Designing a nanobody against a TipAS antibiotic-recognition domain

The target is a TipAS antibiotic-recognition domain-containing protein from Campylobacterales.

Target sequence: MKTNEYIDSCKIALKKEQEKSLLETNNWSHVNKEEVHKNWNLLYAKIAEELDTLNPLDTKAQDFISEHYKIVSVFYKPSKEAYIGMSLFYKEDEGMKTFHKSFHIKMLDFLEEAISIYAYKNL

Starting nanobody, numbered sequentially along the chain: QVQLVESGGGLVQAGGSLTLSCVASGRTDDPFLMGWFRQAPGKEREFVAAINWVDGSTNYADSVKGRFTISRDDAKNTVYLQMNSLKPEETAVYYCAAFFFVIKGGLLKFKVYWGQGTQVTVSS

Predicted structure:
């Protein structure tokens, strides 16, 4: 379980890094919106098919998160804290919450845990 | 900026069928996902079915798999929900939803637009 201080630092890192990236890339002008949509939906459909039996620690789960990290890296490469903050943002923002639940009711809890594991190991 | 108009709701006997439709208008770009949610009195809005606008793949809540089918009309930004073998507990207001990619407040997010809802009543 994460402390409130650490949770806050992850949210700050997310906001800071995204703001810096927007400034440096002229509002993410390099990003192909349609391709990002396609890749995100494809990945989440794959995760949803297996999610009922998938453990966040499993190699397959971490491979899915590696693909998720590649998708977000199209925008910028988030730090450990920013990437964890992203999973927390998904659970707080109503649009993101609704989007993730449309794939699987457990998607948000899975991503929070699996992203944390990935971030500590690889970032 | 986006209007979603549902139709096809009504009163049906248990075991019966209904087809819902939803037309999206007010934008020139396609949504990346459209779907159906429902809300029974005193309960939270719950996911029913969705269809990916890019590749046509579908996803269903476990409670409706095998009985409900979501489909789309590519030409008209219209999504359909065929509901077969309806049960009384499926009485609810059914809402169409459309998801678009947005950047707001410096954050990447998906904006969901909702229809007004259409009542489905399944009598025993």
């Amino acid at each position: 379980m994460k402390t409130n201080e650490y949770i806050d630092s992850c949210k700050i890192a997310l906001k800071k890094e995204q703001e810096k990236s927007l400034l440096e890339t002229n509002n993410w002008s390099h990003v192909n919106k349609e391709e990002v949509h396609k890749n995100w939906n494809l990945l989440y459909a794959k995760i949803a098919e297996e999610l009922d039996t998938l453990n966040p620690l499993d190699t397959k789960a971490q491979d899915f998160i590696s693909e998720h990290y590649k998708i977000v890296s199209v925008f910028y490469k988030p730090s450990k804290e920013a990437y964890i903050g992203m999973s927390l943002f998904y659970k707080e923002d109503e649009g993101m919450k609704t989007f993730h639940k449309s794939f699987h009711i457990k998607m948000l809890d899975f991503l929070e845990e699996a992203i944390s594991i990935y971030a500590y190991k690889n970032l | 900026q986006v209007q979603l108009v549902e139709s096809g709701g009504g009163l049906v006997q248990a075991g019966g069928s209904l087809t819902l439709s939803c037309v999206a208008s007010g934008r020139t770009d396609d949504p990346f996902l459209m779907g159906w949610f429902r809300q029974a009195p005193g309960k939270e809005r719950e996911f029913v079915a969705a269809i990916n606008w890019v590749d046509g793949s579908t996803n269903y809540a476990d409670s409706v798999k095998g009985r409900f089918t979501i489909s789309r009309d590519d030409a008209k930004n219209t999504v359909y929900l065929q509901m077969n073998s309806l049960k009384p507990e499926e009485t609810a207001v059914y809402y169409c939803a459309a998801f678009f990619f947005v950047i707001k407040g410096g954050l990447l997010k998906f904006k969901v637009y909702w229809g007004q809802g259409t009542q489905v009543t399944v009598s025993s």

All structures and binding effects described here are computed predictions, and none has been measured in an experiment.

Problem: What happens if the starting nanobody takes L33P in CDR1 and G106R in CDR3?

Solution: Predicted affinity is lower, and the model cannot place the variant reliably. Binder L33 originally rests against target F99, while G106 only grazes target Q18 and L22. Proline may distort CDR1, or arginine may crowd its neighbors, but the two effects cannot be separated. The starting design stays.

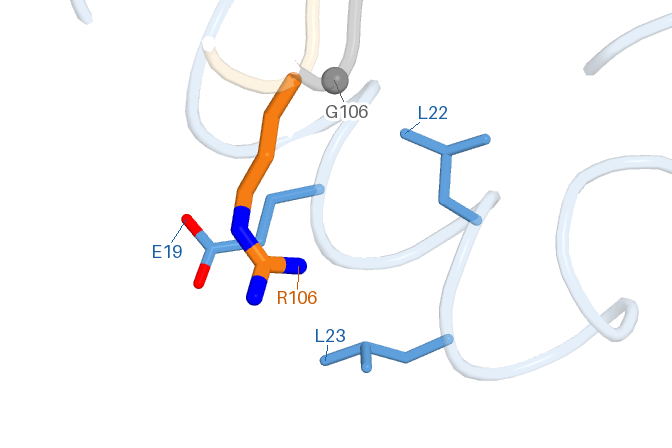
G106R near target E19, L22 and L23, with the old side chain gray, the new one orange and target residues blue. These views use one predicted model apiece and draw its polar contacts as dashes; the text follows the consensus of the predictions, so the two can differ.

Problem: How does the nanobody fare with F32N in CDR1 and L107I in CDR3?

Solution: The pair lowers predicted affinity and leaves the binding mode uncertain. In the starting design, binder F32 lies against target H37 and F99, and L107 against target L14 and F89. Losing a ring or moving a side-chain branch could spoil either fit. Neither mutation is kept.

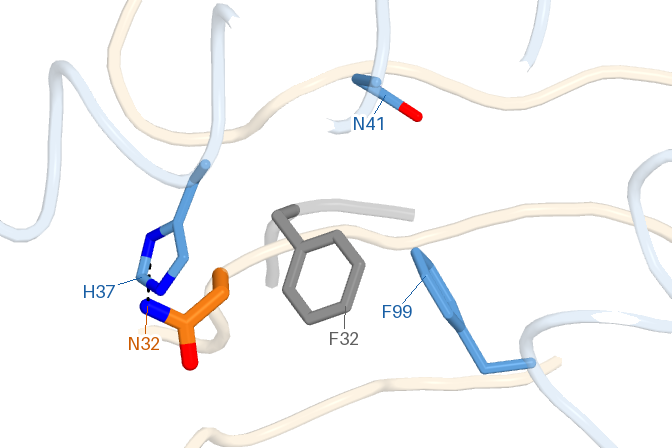
F32N beside target H37, N41 and F99.

Problem: What does G106L do on its own in CDR3?

Solution: Predicted affinity is lower, again without a dependable pose. The glycine makes only glancing contact with target Q18 and L22, so a bulky, branched leucine may not fit there or may alter the loop's shape. Glycine stays.

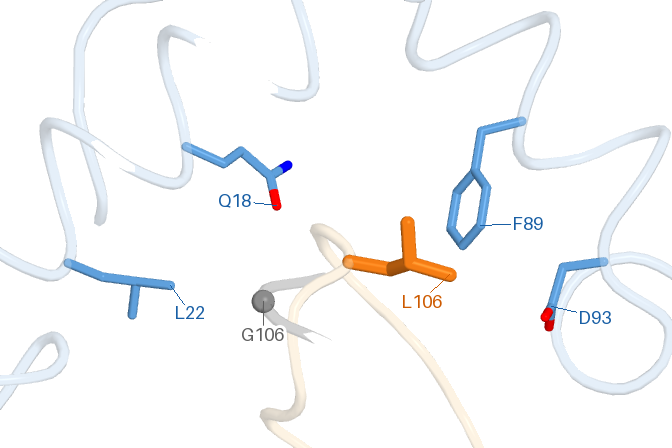
G106L laid onto the earlier design's pose, with target Q18, L22, F89 and D93.

Problem: What follows from two CDR3 mutations together, G105D and F110Y?

Solution: Predicted affinity is much higher. Binder F110 sat against target W40, M96 and F99. Tyrosine keeps the M96 and F99 contacts and adds both contact and a hydrogen bond with target H37. Where G105 only brushed target K15, D105 makes a backbone hydrogen bond to it.

Nearby, binder F32 leaves target F99 for K33 and E34 and gains a backbone hydrogen bond to H37, while binder N52 and N59 give up some contact. A ring with a polar tip plausibly suits a hydrophobic patch bordered by histidine, though either mutation could supply the gain. This becomes the best design so far.

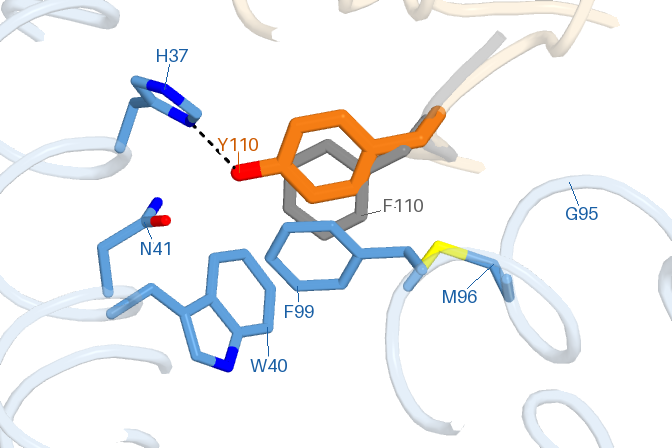
F110Y among target H37, W40, N41, G95, M96 and F99.

Problem: Where does combining D55R in CDR2 with Y110D in CDR3 lead?

Solution: It leads to much lower predicted affinity and no trustworthy pose. Binder D55 hardly reaches target K38, and arginine would bring a like charge toward that lysine. Aspartate at 110 removes the ring lying against target H37, M96 and F99 and puts a charge in largely nonpolar surroundings. Both are plausible costs, and both mutations are dropped.

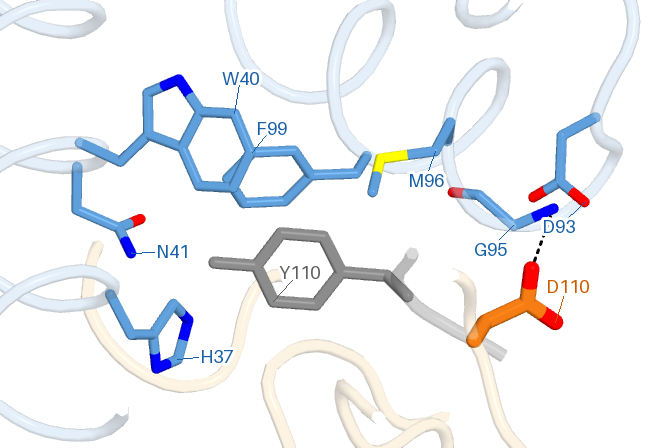
Y110D with target H37, W40, M96 and F99 among its neighbors.

Problem: What is the effect of F99I and Y110W, both in CDR3?

Solution: Predicted affinity falls a long way, and the complex cannot be modelled with confidence. The binder's F99 normally meets the target's T98 and F99, and isoleucine lacks its flat face. Tryptophan is larger than Y110 and has no hydroxyl to offer target H37. Staying hydrophobic is apparently not enough for at least one of these positions, and the pair is set aside.

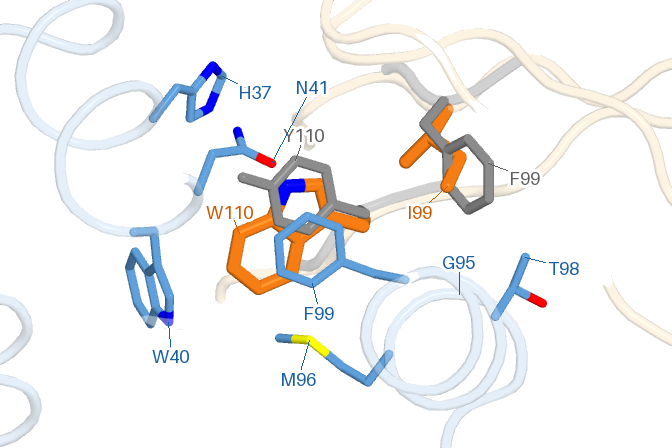
Y110W and F99I near target H37, W40, M96, T98 and F99.

Problem: How does F32N behave alone, in the best design so far?

Solution: Predicted affinity is lower. Binder N32 keeps the contact and backbone hydrogen bond with target H37 but loses the ring's contacts with target K33 and E34. Binder I103 picks up K33, while V54 loses target H37, and the hydrogen bonds from binder D105 to target K15 and binder W114 to target E94 disappear. The cost may therefore be spread across the interface. F32 is retained.

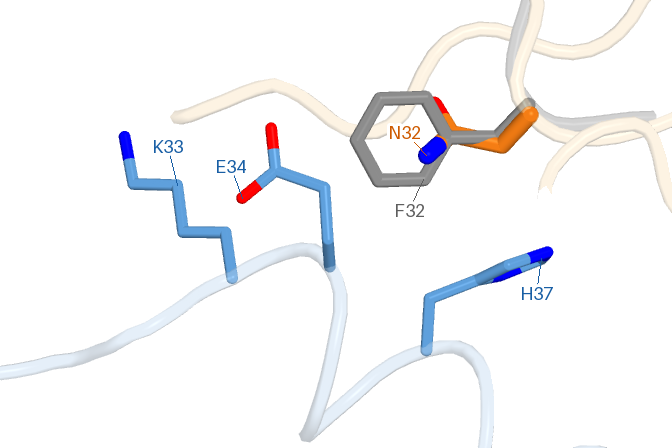
F32N beside target K33, E34 and H37.

Problem: What comes of pairing F101N with L107A in CDR3?

Solution: The result is much lower predicted affinity, with no reliable placement. Binder F101 touches target K33, V36 and W40, and L107 touches target L14 and F89. Making one polar and trimming the other probably removes too much hydrophobic surface, though their shares are unknown. Neither is carried forward.

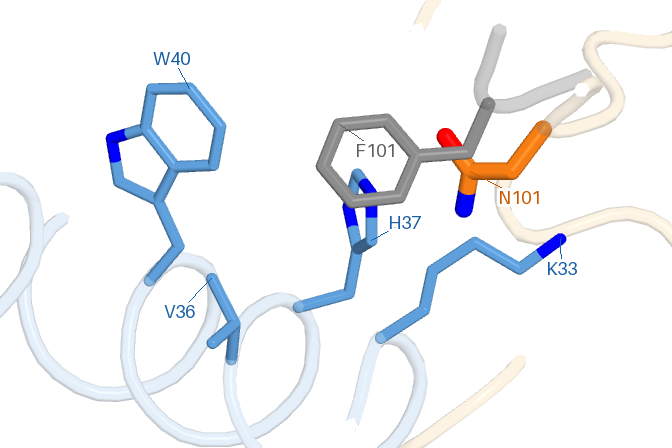
F101N near target K33, V36, H37 and W40.

Problem: How does the CDR1 mutation F32K compare?

Solution: Predicted affinity is about the same. Lysine preserves the contact and backbone hydrogen bond with target H37, and trades the ring's packing against target K33 and E34 for a salt bridge with E34. The charge pair may make up for the lost packing, so a ring does not seem essential here. With no clear gain, F32 stays.

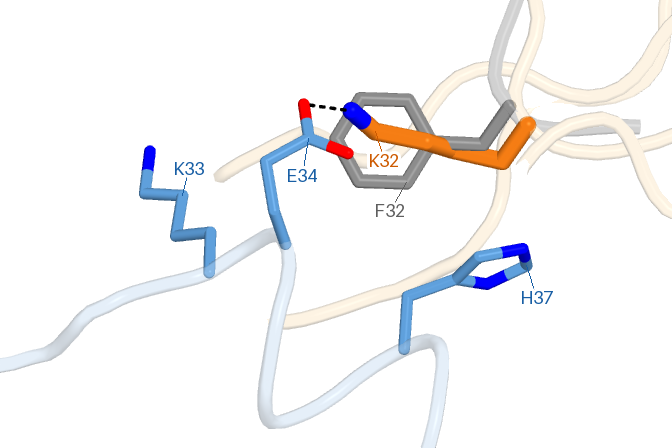
F32K beside target K33, E34 and H37.

Problem: What happens with K109G and V112Y in CDR3?

Solution: Predicted affinity is far lower, and the pose is unresolved. Binder K109 lays its chain along target F89 and M96 and forms a salt bridge with target D93, which glycine cannot do. V112 sits against target E94 and G95, where tyrosine may be too large. Either could be responsible, and both are discarded.

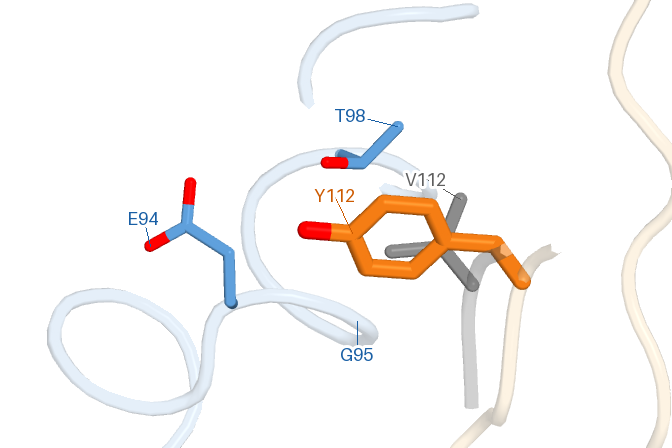
V112Y near target E94, G95 and T98.

Problem: What do L33R in CDR1 and I103V in CDR3 do together?

Solution: They give higher predicted affinity. Binder L33 touched only target F99. Arginine keeps that contact, reaches target F103, and hydrogen-bonds to target N41 and to both the side chain and backbone of S102. Binder V103 meets target L22 and W28 just as isoleucine did.

Elsewhere, binder N59 loses its hydrogen bond to target S102 but touches target F103, and binder V112 and W114 let go of target E94, with V112 now meeting T98. The contacts point to arginine, whose long stem and polar tip suit this mixed surface, but no variant isolates it. Both mutations enter the best design so far.

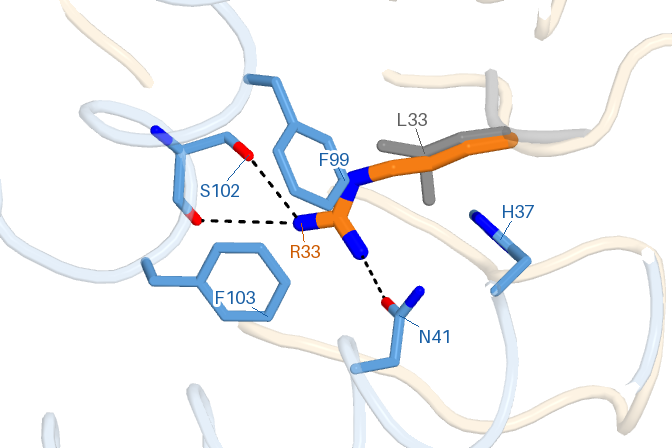
L33R among target H37, N41, F99, S102 and F103.

Problem: How do F32Q in CDR1 and D105H in CDR3 affect the design?

Solution: Predicted affinity is essentially unchanged. Binder Q32 keeps its hold on target H37 but not on K33 or E34. Binder H105 loses the backbone hydrogen bond to target K15, and V54 loses target H37. These losses resemble those with F32N, so the contacts do not explain the different outcome. The pair is not adopted.

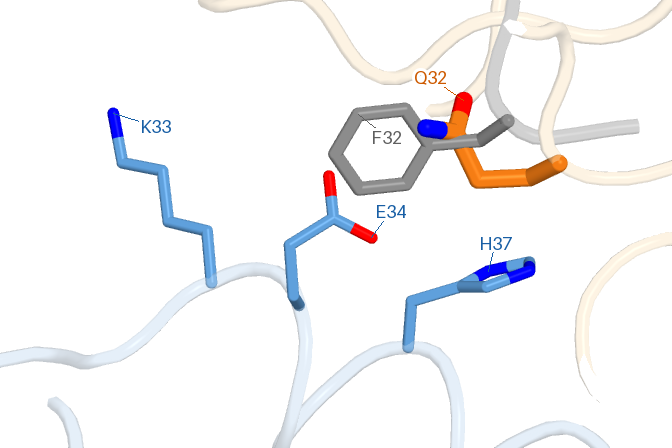
F32Q beside target K33, E34 and H37.

Problem: What does G106N do in CDR3?

Solution: It leaves predicted affinity about level. Glycine skims target Q18, E19 and L22, whereas asparagine settles against E19 and L22, and binder L107 gains target K15. However, binder N52 loses a hydrogen bond to target H37, and V54 loses contact with it too. Gains and losses may cancel. The position evidently has room for a small polar side chain, but glycine is kept.

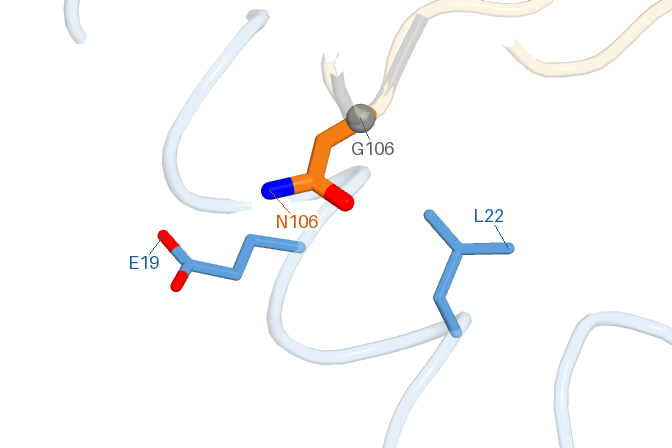
G106N next to target E19 and L22.

Problem: What is the effect of N52D alone in CDR2?

Solution: Predicted affinity is higher. Like asparagine, binder D52 hydrogen-bonds to target H37 and touches N41, and it now also lies against H37. Binder D55 and S57 both gain hydrogen bonds to target N41, while V112 loses target T98. Aspartate has nearly the same shape and is a strong acceptor, so it may hold the histidine better and settle CDR2 around N41. The mutation is carried forward.

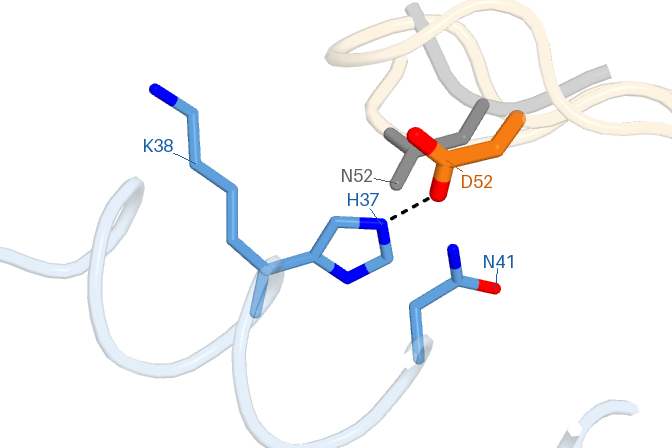
N52D near target H37, K38 and N41.

Problem: How does the design respond to M34S in CDR1 and F101L in CDR3?

Solution: Higher predicted affinity results. Binder position 34 has no lasting target contact before or after. Binder F101 touched target K33, V36, W40 and F75, and leucine keeps only K33. The contacts do not explain the gain, which might arise from how the loops sit within the nanobody. Both mutations join the best design so far.

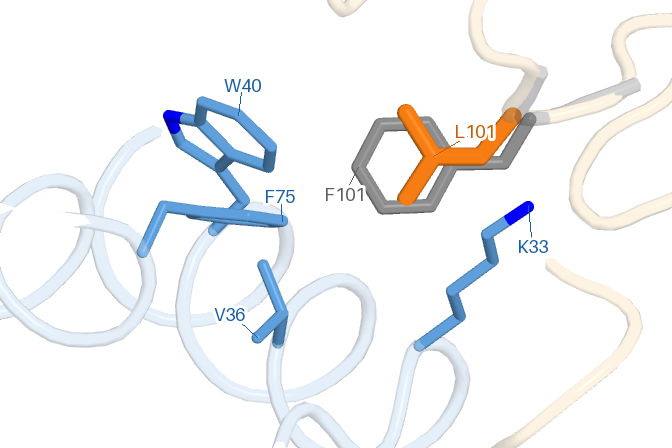
F101L near target K33, V36, W40 and F75.

Problem: What follows from D52H in CDR2 with V103F in CDR3?

Solution: Predicted affinity is much lower. Binder H52 still touches target N41, but its hydrogen bond moves there from target H37. Binder F103 meets the same target L22 and W28 as valine did. Binder V112 regains target T98, but V54 loses H37, and the hydrogen bonds from binder D55 to target N41 and binder D105 to target K15 vanish. The disturbed CDR2 network is a likely cause, though the added bulk at 103 may contribute. Neither mutation stays.

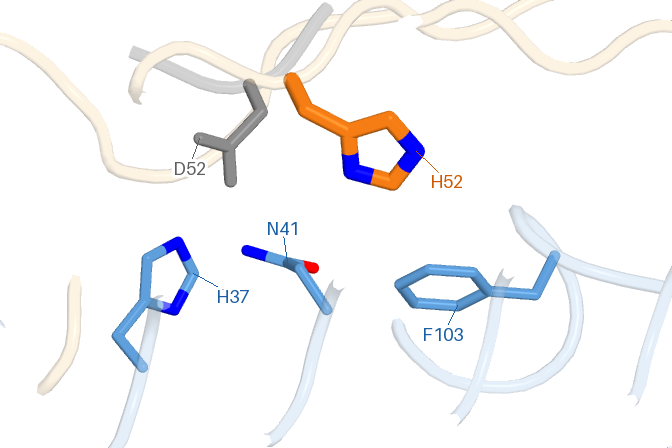
D52H near target H37, N41 and F103.

Problem: What do the conservative mutations R33K in CDR1 and Y110W in CDR3 produce?

Solution: They produce far lower predicted affinity. Lysine at binder position 33 keeps target F99 and a hydrogen bond to S102, but loses arginine's links to target N41, F103 and the S102 backbone. Binder W110 still touches target H37, M96 and F99, yet swaps W40 for G95 and loses the hydrogen bond to H37. Binder F32 and D55 also lose hydrogen bonds, though binder D52 gains one to target N41. Similar charge or aromatic character seems no substitute for well-placed polar groups. The pair is rejected.

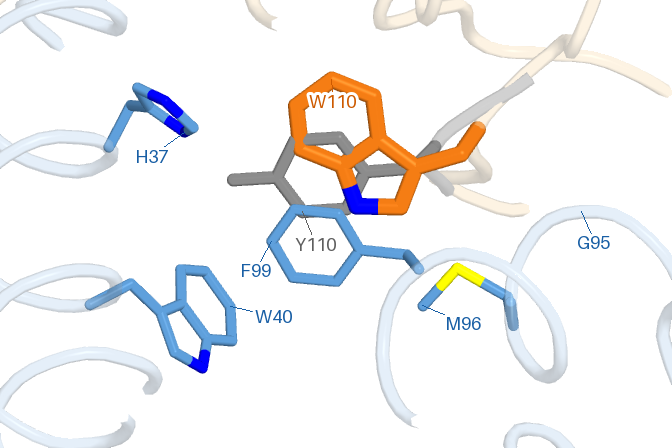
Y110W among target H37, W40, G95, M96 and F99.

Problem: What does D52T do by itself in CDR2?

Solution: Predicted affinity drops sharply. Like histidine, binder T52 hydrogen-bonds to target N41 instead of H37. Binder F32 shifts toward target N41 and F99, losing K33, E34 and its backbone hydrogen bond to H37. This suggests that position 52 helps seat both CDR1 and CDR2 by holding H37. Aspartate stays.

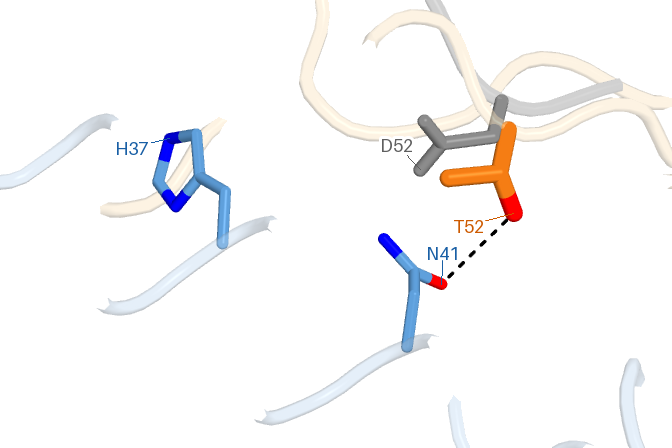
D52T beside target H37 and N41.

The best design overall carries L33R, M34S, N52D, F101L, I103V, G105D and F110Y. Its predicted affinity is much higher than that of the start, and its interface is modelled with confidence.

Final sequence: QVQLVESGGGLVQAGGSLTLSCVASGRTDDPFRSGWFRQAPGKEREFVAAIDWVDGSTNYADSVKGRFTISRDDAKNTVYLQMNSLKPEETAVYYCAAFFLVVKDGLLKYKVYWGQGTQVTVSS

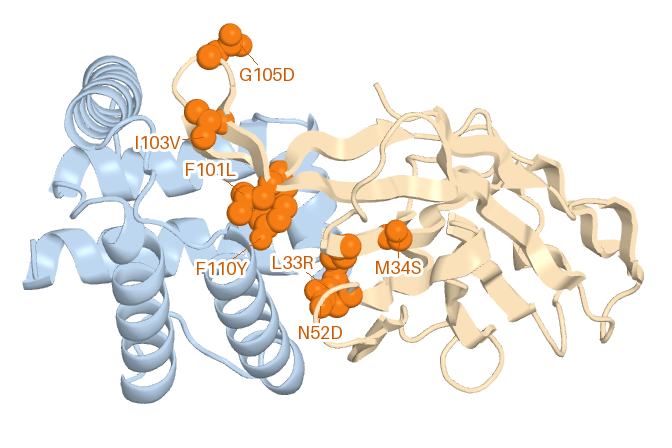
The whole final complex, with the target pale blue, the binder pale orange and the side chains that differ from the start as orange spheres.

The predictions favor a polar network around target H37 and N41. Binder position 52 does best as aspartate, bonded to H37, with D55 and S57 bonded to N41. Arginine is favored at 33, linking target N41 and S102, and tyrosine at 110, bonding to H37 while covering target W40, M96 and F99. The preferences at 33 and 110 rest on paired mutations and are less certain.

CDR3 supplies much of the hydrophobic contact. The favored design keeps binder F99 against target T98 and F99, V103 against L22 and W28, L107 against L14 and F89, and L108 against W28, W40 and F75. Binder K109 pairs with target D93, and framework F37, F47 and W114 rest on target T98 and S102. Binder position 32 accepts phenylalanine or lysine, 106 accepts glycine or asparagine, and leucine is enough at 101 alongside S34.

The predictions argue against threonine at binder position 52, asparagine at 32 and leucine at 106, each tested alone. With less certainty, they also disfavor histidine at 52, tryptophan or aspartate at 110, and stripping back the CDR3 side chains at 107 and 109.